# Antibody substitutions at the surface of a DUF2188 domain-containing protein

The target is a DUF2188 domain-containing protein: MVKGDVDTYQEDGQWKNRPEGNDRASSTHDSKADAQAQGREMAADRGVEHVIKKQDGTIGEKNTYPRSRDPRDIAG

The starting antibody Fv, numbered sequentially along each chain, is: VH: QVQLQQPGAELVMPGASVKLSCKASGYRFTAYHMHWVKQRPGEGLEWIGEINPLIGKTNDNQKFKGKATLTVDKSSSTAYMQLSSLTSEDSAVYYCAREGGYDYGPRSLAYWGQGTSVTVSS VL: DIQMTQSPSSLSASLGGKVTITCKASQDIKNYLAWYQHKPGKGPRLLIHYTSSLAPGIPSRFSGSGSGRDYSFSISNLEPVDIATYYCLQYHKRFTFGAGTKLELK

A model of the two together, with the target as the first chain:
């Protein structure tokens, strides 16, 4: 089982995505929305969680993948 | 397993354009940047540019401005590079390459196609 | 753009021997340097990323070191399958390949 949730976070005025355990961001963006969308794609590819951090580094949002287990996708 | 499939060869006329394809499989196409690299006969590797398949944004080597145009088709998981106004200097092998993710460290060029040999007839 | 100077342009070495190839960057590339093996008719193969980290499946007889602007790559216990052209790639800011080193056997 591959570990390494994808973190979306702000650093030096830019929004970045980094797999946990890596020492370099995988992508850098000017907006939170763009970074969050890209981080979601990375997390979904690997079947890991997507952690969106606040500016102070605390967790603001955490999303579970794969997408088929997302309550929004479950048909009634 | 990640695979990048490229046509083996293209024979094209000077002054024409050609659109090279790179069909990705074995991973979520929009998750990683796709890169293109040129190699002329007897010469080294030269980076052309990269594209973010999620949003279509590119980052290109200025040497290829006006020569190479990078696009994607998300529905077919295919990256494209169009070469315009072909000359003999464009005769080369062109590779697509995907960035590494977790196992290869970010931003290195970890997965490669086998290349398309473009020959511009003289 | 960051320039990469790779030396030497070609090498001749004996089986079982050791070779060393260097790359010098025009500015600090913060260890974001990779090494590739390239054989005719195939796509390049990633050997080493982030200066010294072996890619999966690459034998430990390949090694890399360096920092700042100065980087080295070595192959020990040379085998016939190592005949190839080798490239460094900086990926700190955009992407720049070295000019390559063609390895031949004596």
């Amino acid at each position: 089982m591959v570990k390494g949730d994808v973190d979306t976070y702000q650093e030096d005025g830019q929004w970045k995505n980094r797999p946990e355990g890596n020492d370099r961001a995988s992508s850098t963006h000017d907006s939170k929305a763009d970074a969050q969308a890209q981080g979601r794609e990375m997390a979904a590819d690997r079947g890991v969680e997507h952690v969106i951090k606040k500016q102070d580094g605390t967790i603001g949002e955490k999303n579970t993948y794969p997408r088929s287990r997302d309550p929004r996708d479950i048909a009634g | 397993q990640v695979q990048l499939q490229q046509p083996g060869a293209e024979l094209v006329m000077p002054g024409a354009s050609v659109k090279l394809s790179c069909k990705a499989s074995g991973y979520r196409f929009t998750a990683y940047h796709m890169h293109w690299v040129k190699q002329r006969p007897g010469e080294g590797l030269e980076w052309i540019g990269e594209i973010n398949p999620l949003i279509g944004k590119t980052n290109d080597n200025q040497k290829f401005k006006g020569k190479a145009t990078l696009t994607v088709d998300k529905s077919s998981s295919t990256a494209y590079m169009q070469l315009s106004s072909l000359t003999s200097e464009d005769s080369a092998v062109y590779y697509c390459a995907r960035e590494g993710g977790y196992d290869y460290g970010p931003r290195s060029l970890a997965y490669w196609g086998q290349g398309t040999s473009v020959t511009v007839s003289s | 753009d960051i320039q990469m100077t790779q030396s030497p342009s070609s090498l001749s070495a004996s089986l079982g021997g050791k070779v060393t190839i260097t790359c010098k960057a025009s500015q600090d590339i913060k260890n974001y340097l990779a090494w590739y093996q390239h054989k005719p008719g195939k796509g390049p193969r990633l050997l080493i990323h982030y200066t010294s980290s072996l890619a999966p499946g690459i034998p430990s007889r390949f090694s890399g070191s360096g920092s700042g602007r100065d980087y080295s790559f070595s192959i020990s216990n040379l085998e016939p399958v190592d005949i190839a052209t080798y490239y460094c790639l900086q990926y700190h800011k955009r992407f720049t390949f070295g000019a390559g080193t063609k390895l031949e056997l004596k």

All structures and binding effects described here are computed estimates that only experiments could confirm.

## The heavy-chain loops and the target helix

The first variant combines heavy Y27R and R28L, and it ranks lower than the starting design, our initial reference. In that design, heavy Y27 only grazes target D45, but heavy R28 lies along the target helix, making a salt bridge with E41 and a backbone hydrogen bond to D45. The variant cannot be placed reliably on the target. Leucine cannot form a salt bridge, a plausible cost, although either substitution could be responsible.

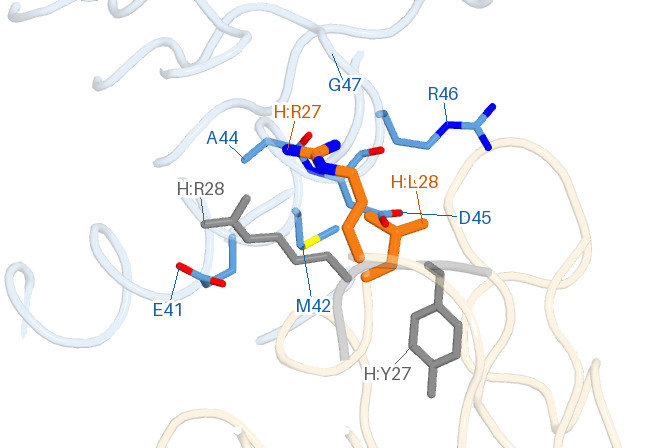
Heavy Y27R and R28L are overlaid on the reference pose near target E41 and D45, with old side chains gray, new ones orange and target residues blue. Dashes in these pictures mark polar contacts in a single prediction; the text goes by what most predictions agree on, which may be fewer bonds.

With heavy G101R, predicted binding is reduced. The glycine, in CDR-H3, makes only marginal contact with target N22, and the arginine variant has no dependable pose. A long cation may be unwelcome so near target R46.

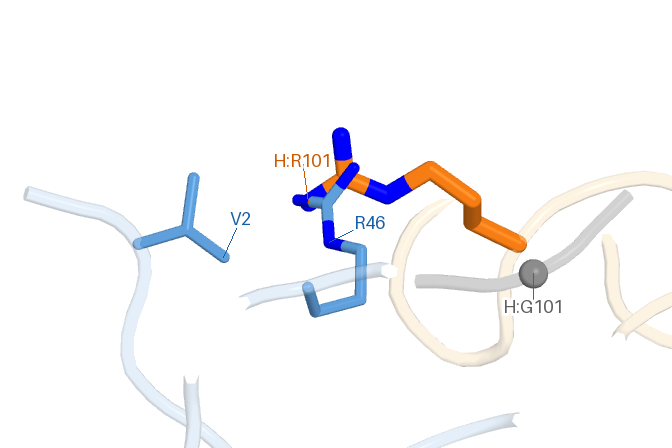
Heavy G101R is overlaid on the reference pose beside target V2 and R46.

Pairing heavy L54K with light Y32F gives a variant expected to be a weaker binder. Heavy L54 rests against target A37, Q38 and E41, and light Y32 against target R24. Lysine puts a charge in place of a nonpolar contact, while phenylalanine removes a hydroxyl. With the new pose uncertain, their effects cannot be separated.

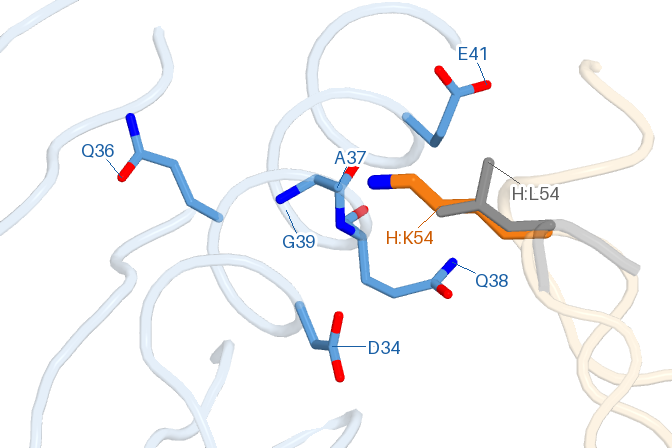
Heavy L54K is overlaid on the reference pose near target A37, Q38 and E41.

Heavy T30S together with G101Y ranks higher. Serine keeps the backbone hydrogen bond to target Q38 and touches E41, but loses threonine's hydrogen bond to that glutamate. Tyrosine reaches target G4, V6, P19, M42 and R46, spanning strand and helix where glycine offered almost nothing. Its neighbor, heavy Y102, gives up target R46 and gains G21 and N22. The added aromatic surface is the likelier benefit, though this pair alone cannot prove it. Both substitutions enter the reference.

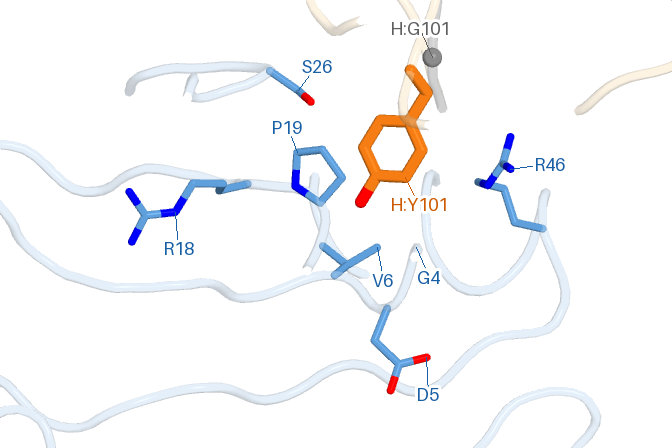
Heavy G101Y is shown among target G4, V6, P19 and R46.

When heavy R28Y is combined with Y102W, predicted binding is sharply reduced. The reference uses heavy R28 for its salt bridge to target E41, and heavy Y102 to cover target K3, G4, P19, G21 and N22. No trustworthy pose emerges for the variant. Losing the charge pair could matter, as could fitting a larger ring into the space that tyrosine occupies.

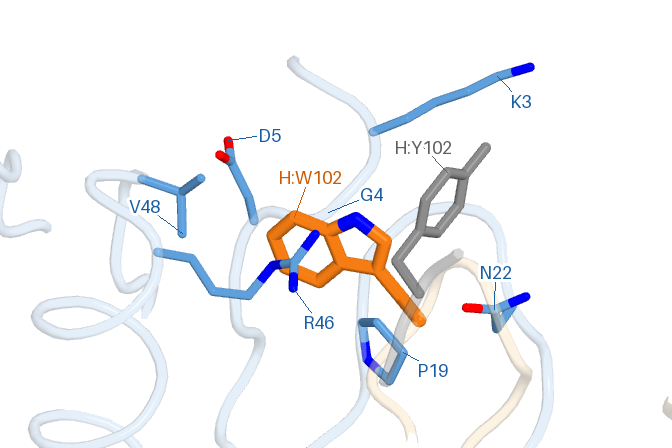
Heavy Y102W is overlaid on the reference pose near target K3, G4, P19 and N22.

The variant carrying heavy L54V and light Y91L ranks far lower. Valine is shorter than leucine and may reach target A37, Q38 and E41 less well. Light Y91 makes a backbone hydrogen bond to target R24, which a different side chain might disturb indirectly. Both explanations are tentative, since the complex cannot be modelled with confidence.

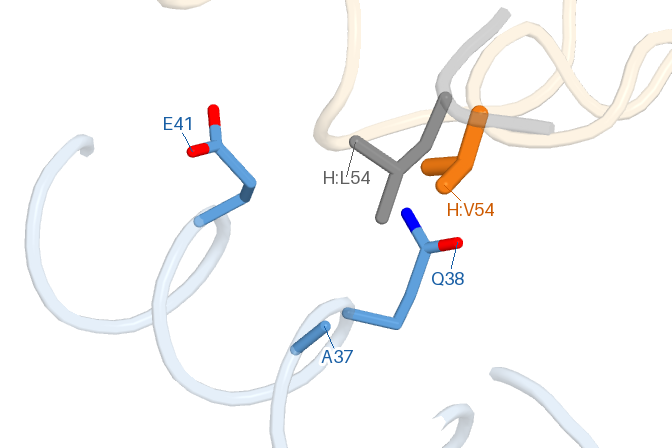
Heavy L54V is overlaid on the reference pose against target A37, Q38 and E41.

Predicted binding is improved by heavy S30T with H33N. The returning threonine restores the hydrogen bond to target E41, and heavy R28 regains close packing against the same residue. Heavy H33 only brushed target S26 and S27, and asparagine makes no persistent contact. The visible gains lie around the threonine, but an indirect contribution from asparagine remains possible. This variant becomes the reference.

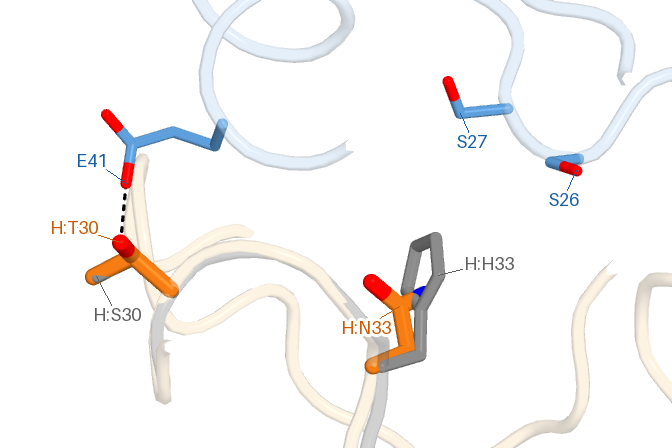
Heavy S30T and H33N are shown with target S26, S27 and E41.

## CDR-H3 and its surroundings

Heavy E99G is expected to make a much weaker binder. The glutamate scarcely meets target S26, and glycine has no steady contact, yet the whole pose shifts. Heavy Y101 loses target P19, and heavy Y102 loses target K3 and G4. New interactions, including a salt bridge from heavy K57 to target D34, apparently do not compensate. The glutamate may support the shape of CDR-H3, a job that flexible glycine would do poorly.

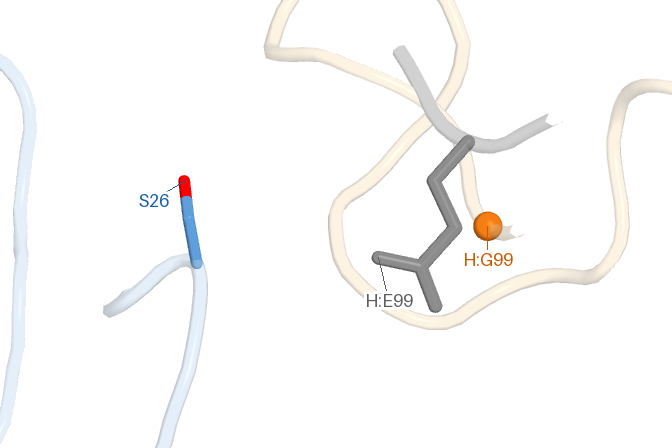
Heavy E99G is shown near target S26.

With heavy R107Y, the design ranks far below the reference. The arginine lies against target R24 and S26, bringing two positive charges close together. Tyrosine would remove that apparent repulsion, but the variant has no well-defined pose. The contacts do not explain this result, which cautions against judging a residue by one charge pairing.

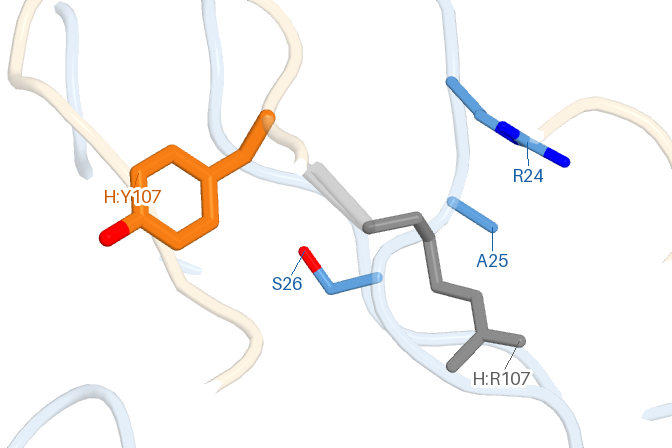
Heavy R107Y is overlaid on the reference pose beside target R24, A25 and S26.

Substituting both heavy Y101G and Y102P greatly reduces predicted binding. Glycine makes no lasting contact, while proline moves onto target P19, S26, M42 and R46, partly filling the site vacated by heavy Y101. It does not retain the contacts of heavy Y102 with target K3, G4, G21 and N22. The pose shifts, and heavy T30 and L54 lose their contacts with target Q38. One small ring seems a poor replacement for two aromatic side chains.

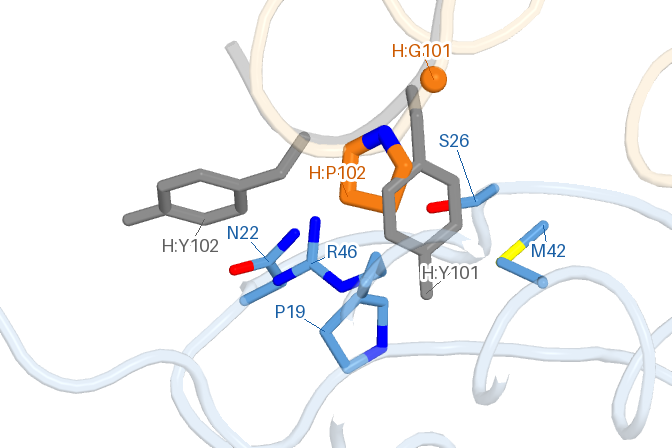
Heavy Y101G and Y102P are shown near target P19, S26, M42 and R46, with the reference overlaid on the new pose.

On its own, heavy Y101G ranks lower. Glycine forms a backbone hydrogen bond to target S26 but gives up the ring's packing against P19, M42 and R46. Heavy Y102 returns to target R46 and leaves K3, G21 and N22. This single substitution isolates the value of heavy Y101, which appears both to cover its own patch and to position the neighboring tyrosine.

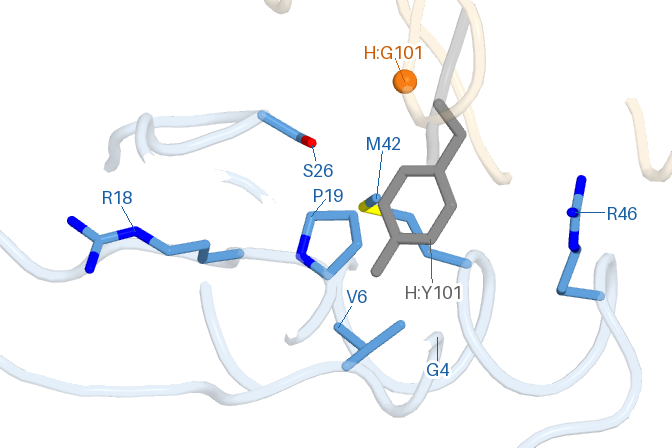
Heavy Y101G is shown with target P19, S26, M42 and R46.

Heavy T30G leaves predicted binding essentially unchanged. The backbone hydrogen bond to target Q38 survives, although the hydrogen bond and packing with E41 disappear. Heavy R28 also loses some packing on target E41, while heavy P106 gains contact with target R24. The threonine side chain therefore seems dispensable, so it should not receive automatic credit for the earlier gain alongside heavy H33N. The reference keeps T30.

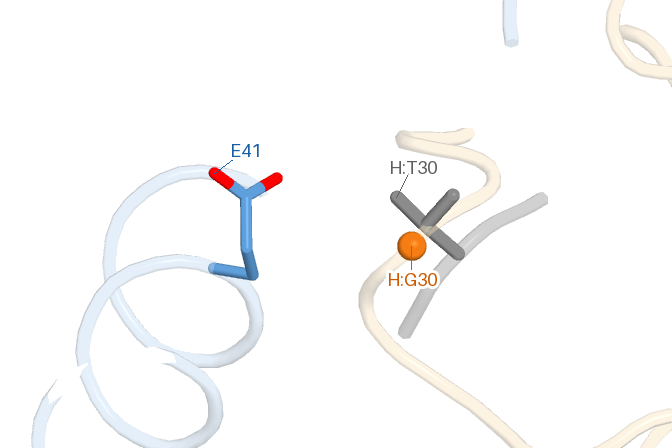
Heavy T30G is shown beside target E41.

A much weaker binder is expected from heavy Y101R. Where tyrosine covered target P19, M42 and R46, arginine only skims R46. Heavy A31 also loses target M42, and heavy Y102 loses target K3 and G21. Arginine has now fared poorly against both glycine and tyrosine here, suggesting that a partly nonpolar patch bordered by a positive charge needs more than a large side chain.

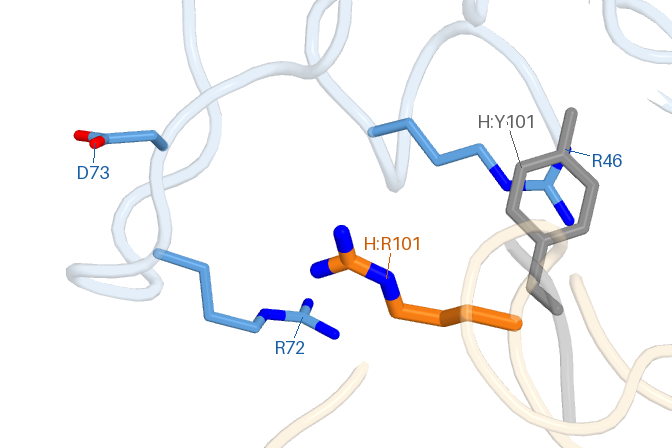
Heavy Y101R is shown near target R46, R72 and D73, with the reference overlaid on the new pose.

## CDR-L3, CDR-H3 and the target loops

Light Y91E ranks higher than the reference. Tyrosine and glutamate both make a backbone hydrogen bond to target R24, so the contacts do not account for the difference. A negative charge could suit the neighborhood of target R24 and heavy R107, but no new salt bridge to the target appears in the model. The substitution is carried into the reference.

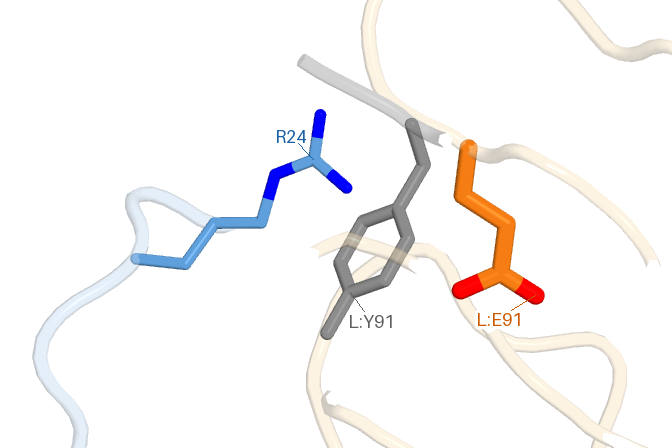
Light Y91E is shown beside target R24.

For heavy Y102K, predicted binding is greatly reduced. Lysine makes a backbone hydrogen bond to target R46 but abandons the tyrosine's broad contact with K3, G4, P19, G21 and N22. Heavy P106 also loses target P19. A slender, charged chain probably cannot cover this surface as a flat ring does, especially with target K3 and R46 nearby.

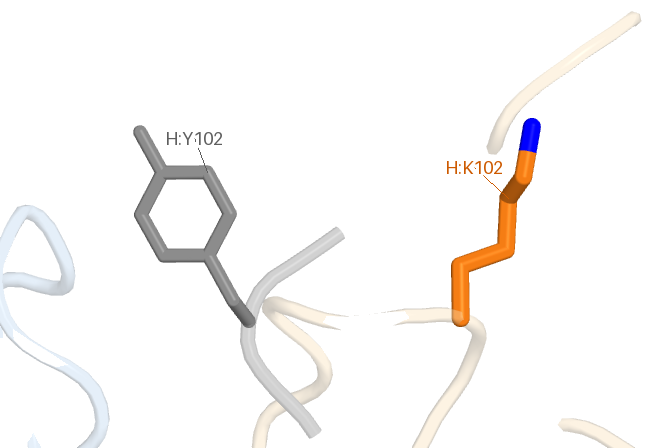
Heavy Y102K is shown with the reference overlaid on the new pose and no target residue close enough to be drawn.

Combining heavy L109F with light H92N produces a variant that ranks far lower. Neither side chain at heavy 109 contacts the target consistently, and both at light 92 only graze target R24. The changes appear elsewhere: heavy Y101 loses target G4, and heavy Y102 loses target G4 and P19 while gaining a hydrogen bond to K3. One or both substitutions may displace CDR-H3 indirectly. Neither is retained.

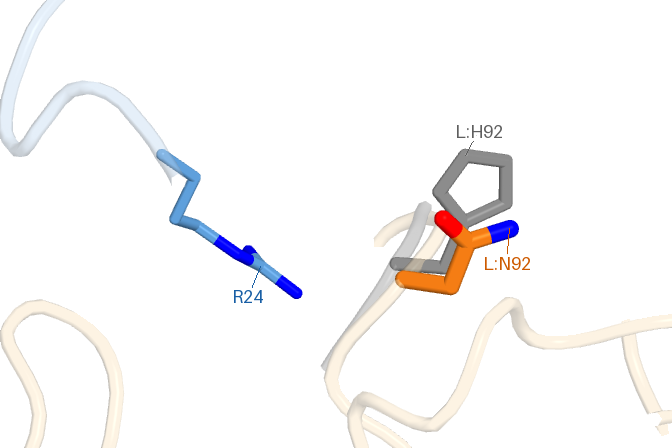
Light H92N is shown near target R24.

## The complete interface

The best design carries heavy H33N, heavy G101Y and light Y91E, with heavy 30 back at its original threonine. It ranks far higher than the starting design, and its interface is predicted with moderate confidence.

Its sequence is: VH: QVQLQQPGAELVMPGASVKLSCKASGYRFTAYNMHWVKQRPGEGLEWIGEINPLIGKTNDNQKFKGKATLTVDKSSSTAYMQLSSLTSEDSAVYYCAREGYYDYGPRSLAYWGQGTSVTVSS VL: DIQMTQSPSSLSASLGGKVTITCKASQDIKNYLAWYQHKPGKGPRLLIHYTSSLAPGIPSRFSGSGSGRDYSFSISNLEPVDIATYYCLQEHKRFTFGAGTKLELK

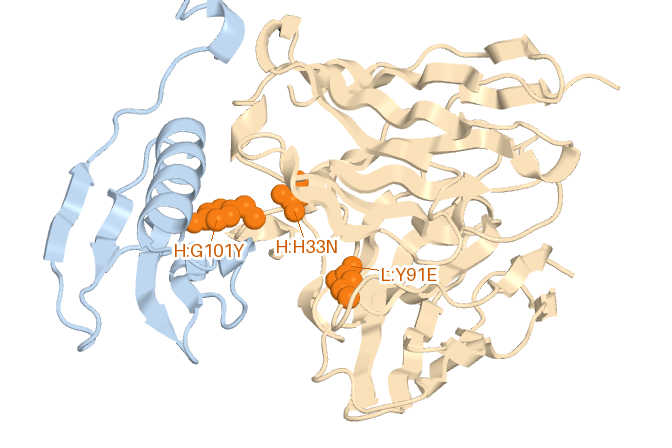
The final complex is shown with the target pale blue, the binder pale orange and the side chains that differ from the start as orange spheres.

The predictions favor two adjacent tyrosines in CDR-H3. Heavy Y101 covers target G4, P19, S26, M42 and R46 and hydrogen bonds to the G4 backbone, while heavy Y102 extends across target K3, G4, P19, G21 and N22. Glycine or arginine at heavy 101 and lysine at heavy 102 are disfavored. Tryptophan and proline at heavy 102 also fare poorly, though each was tested with another substitution.

Along the target helix, the favored designs keep a positive heavy R28 opposite target E41 and D45, and a nonpolar heavy L54 against target A37 and Q38. The evidence for both comes from paired substitutions. Heavy A31 and N52 hydrogen bond to target Q38, and heavy Y32 to target D45, but these positions were not varied. Heavy 30 tolerates glycine, which preserves its backbone hydrogen bond.

Around target R24, the predictions favor an acidic side chain at light 91 and arginine over tyrosine at heavy 107, with light Y32 and heavy P106 supplying further packing. They also argue against replacing heavy E99 with glycine or combining heavy L109F with light H92N. These positions make little contact themselves, but changing them can pull the two tyrosines away from the target surface they cover.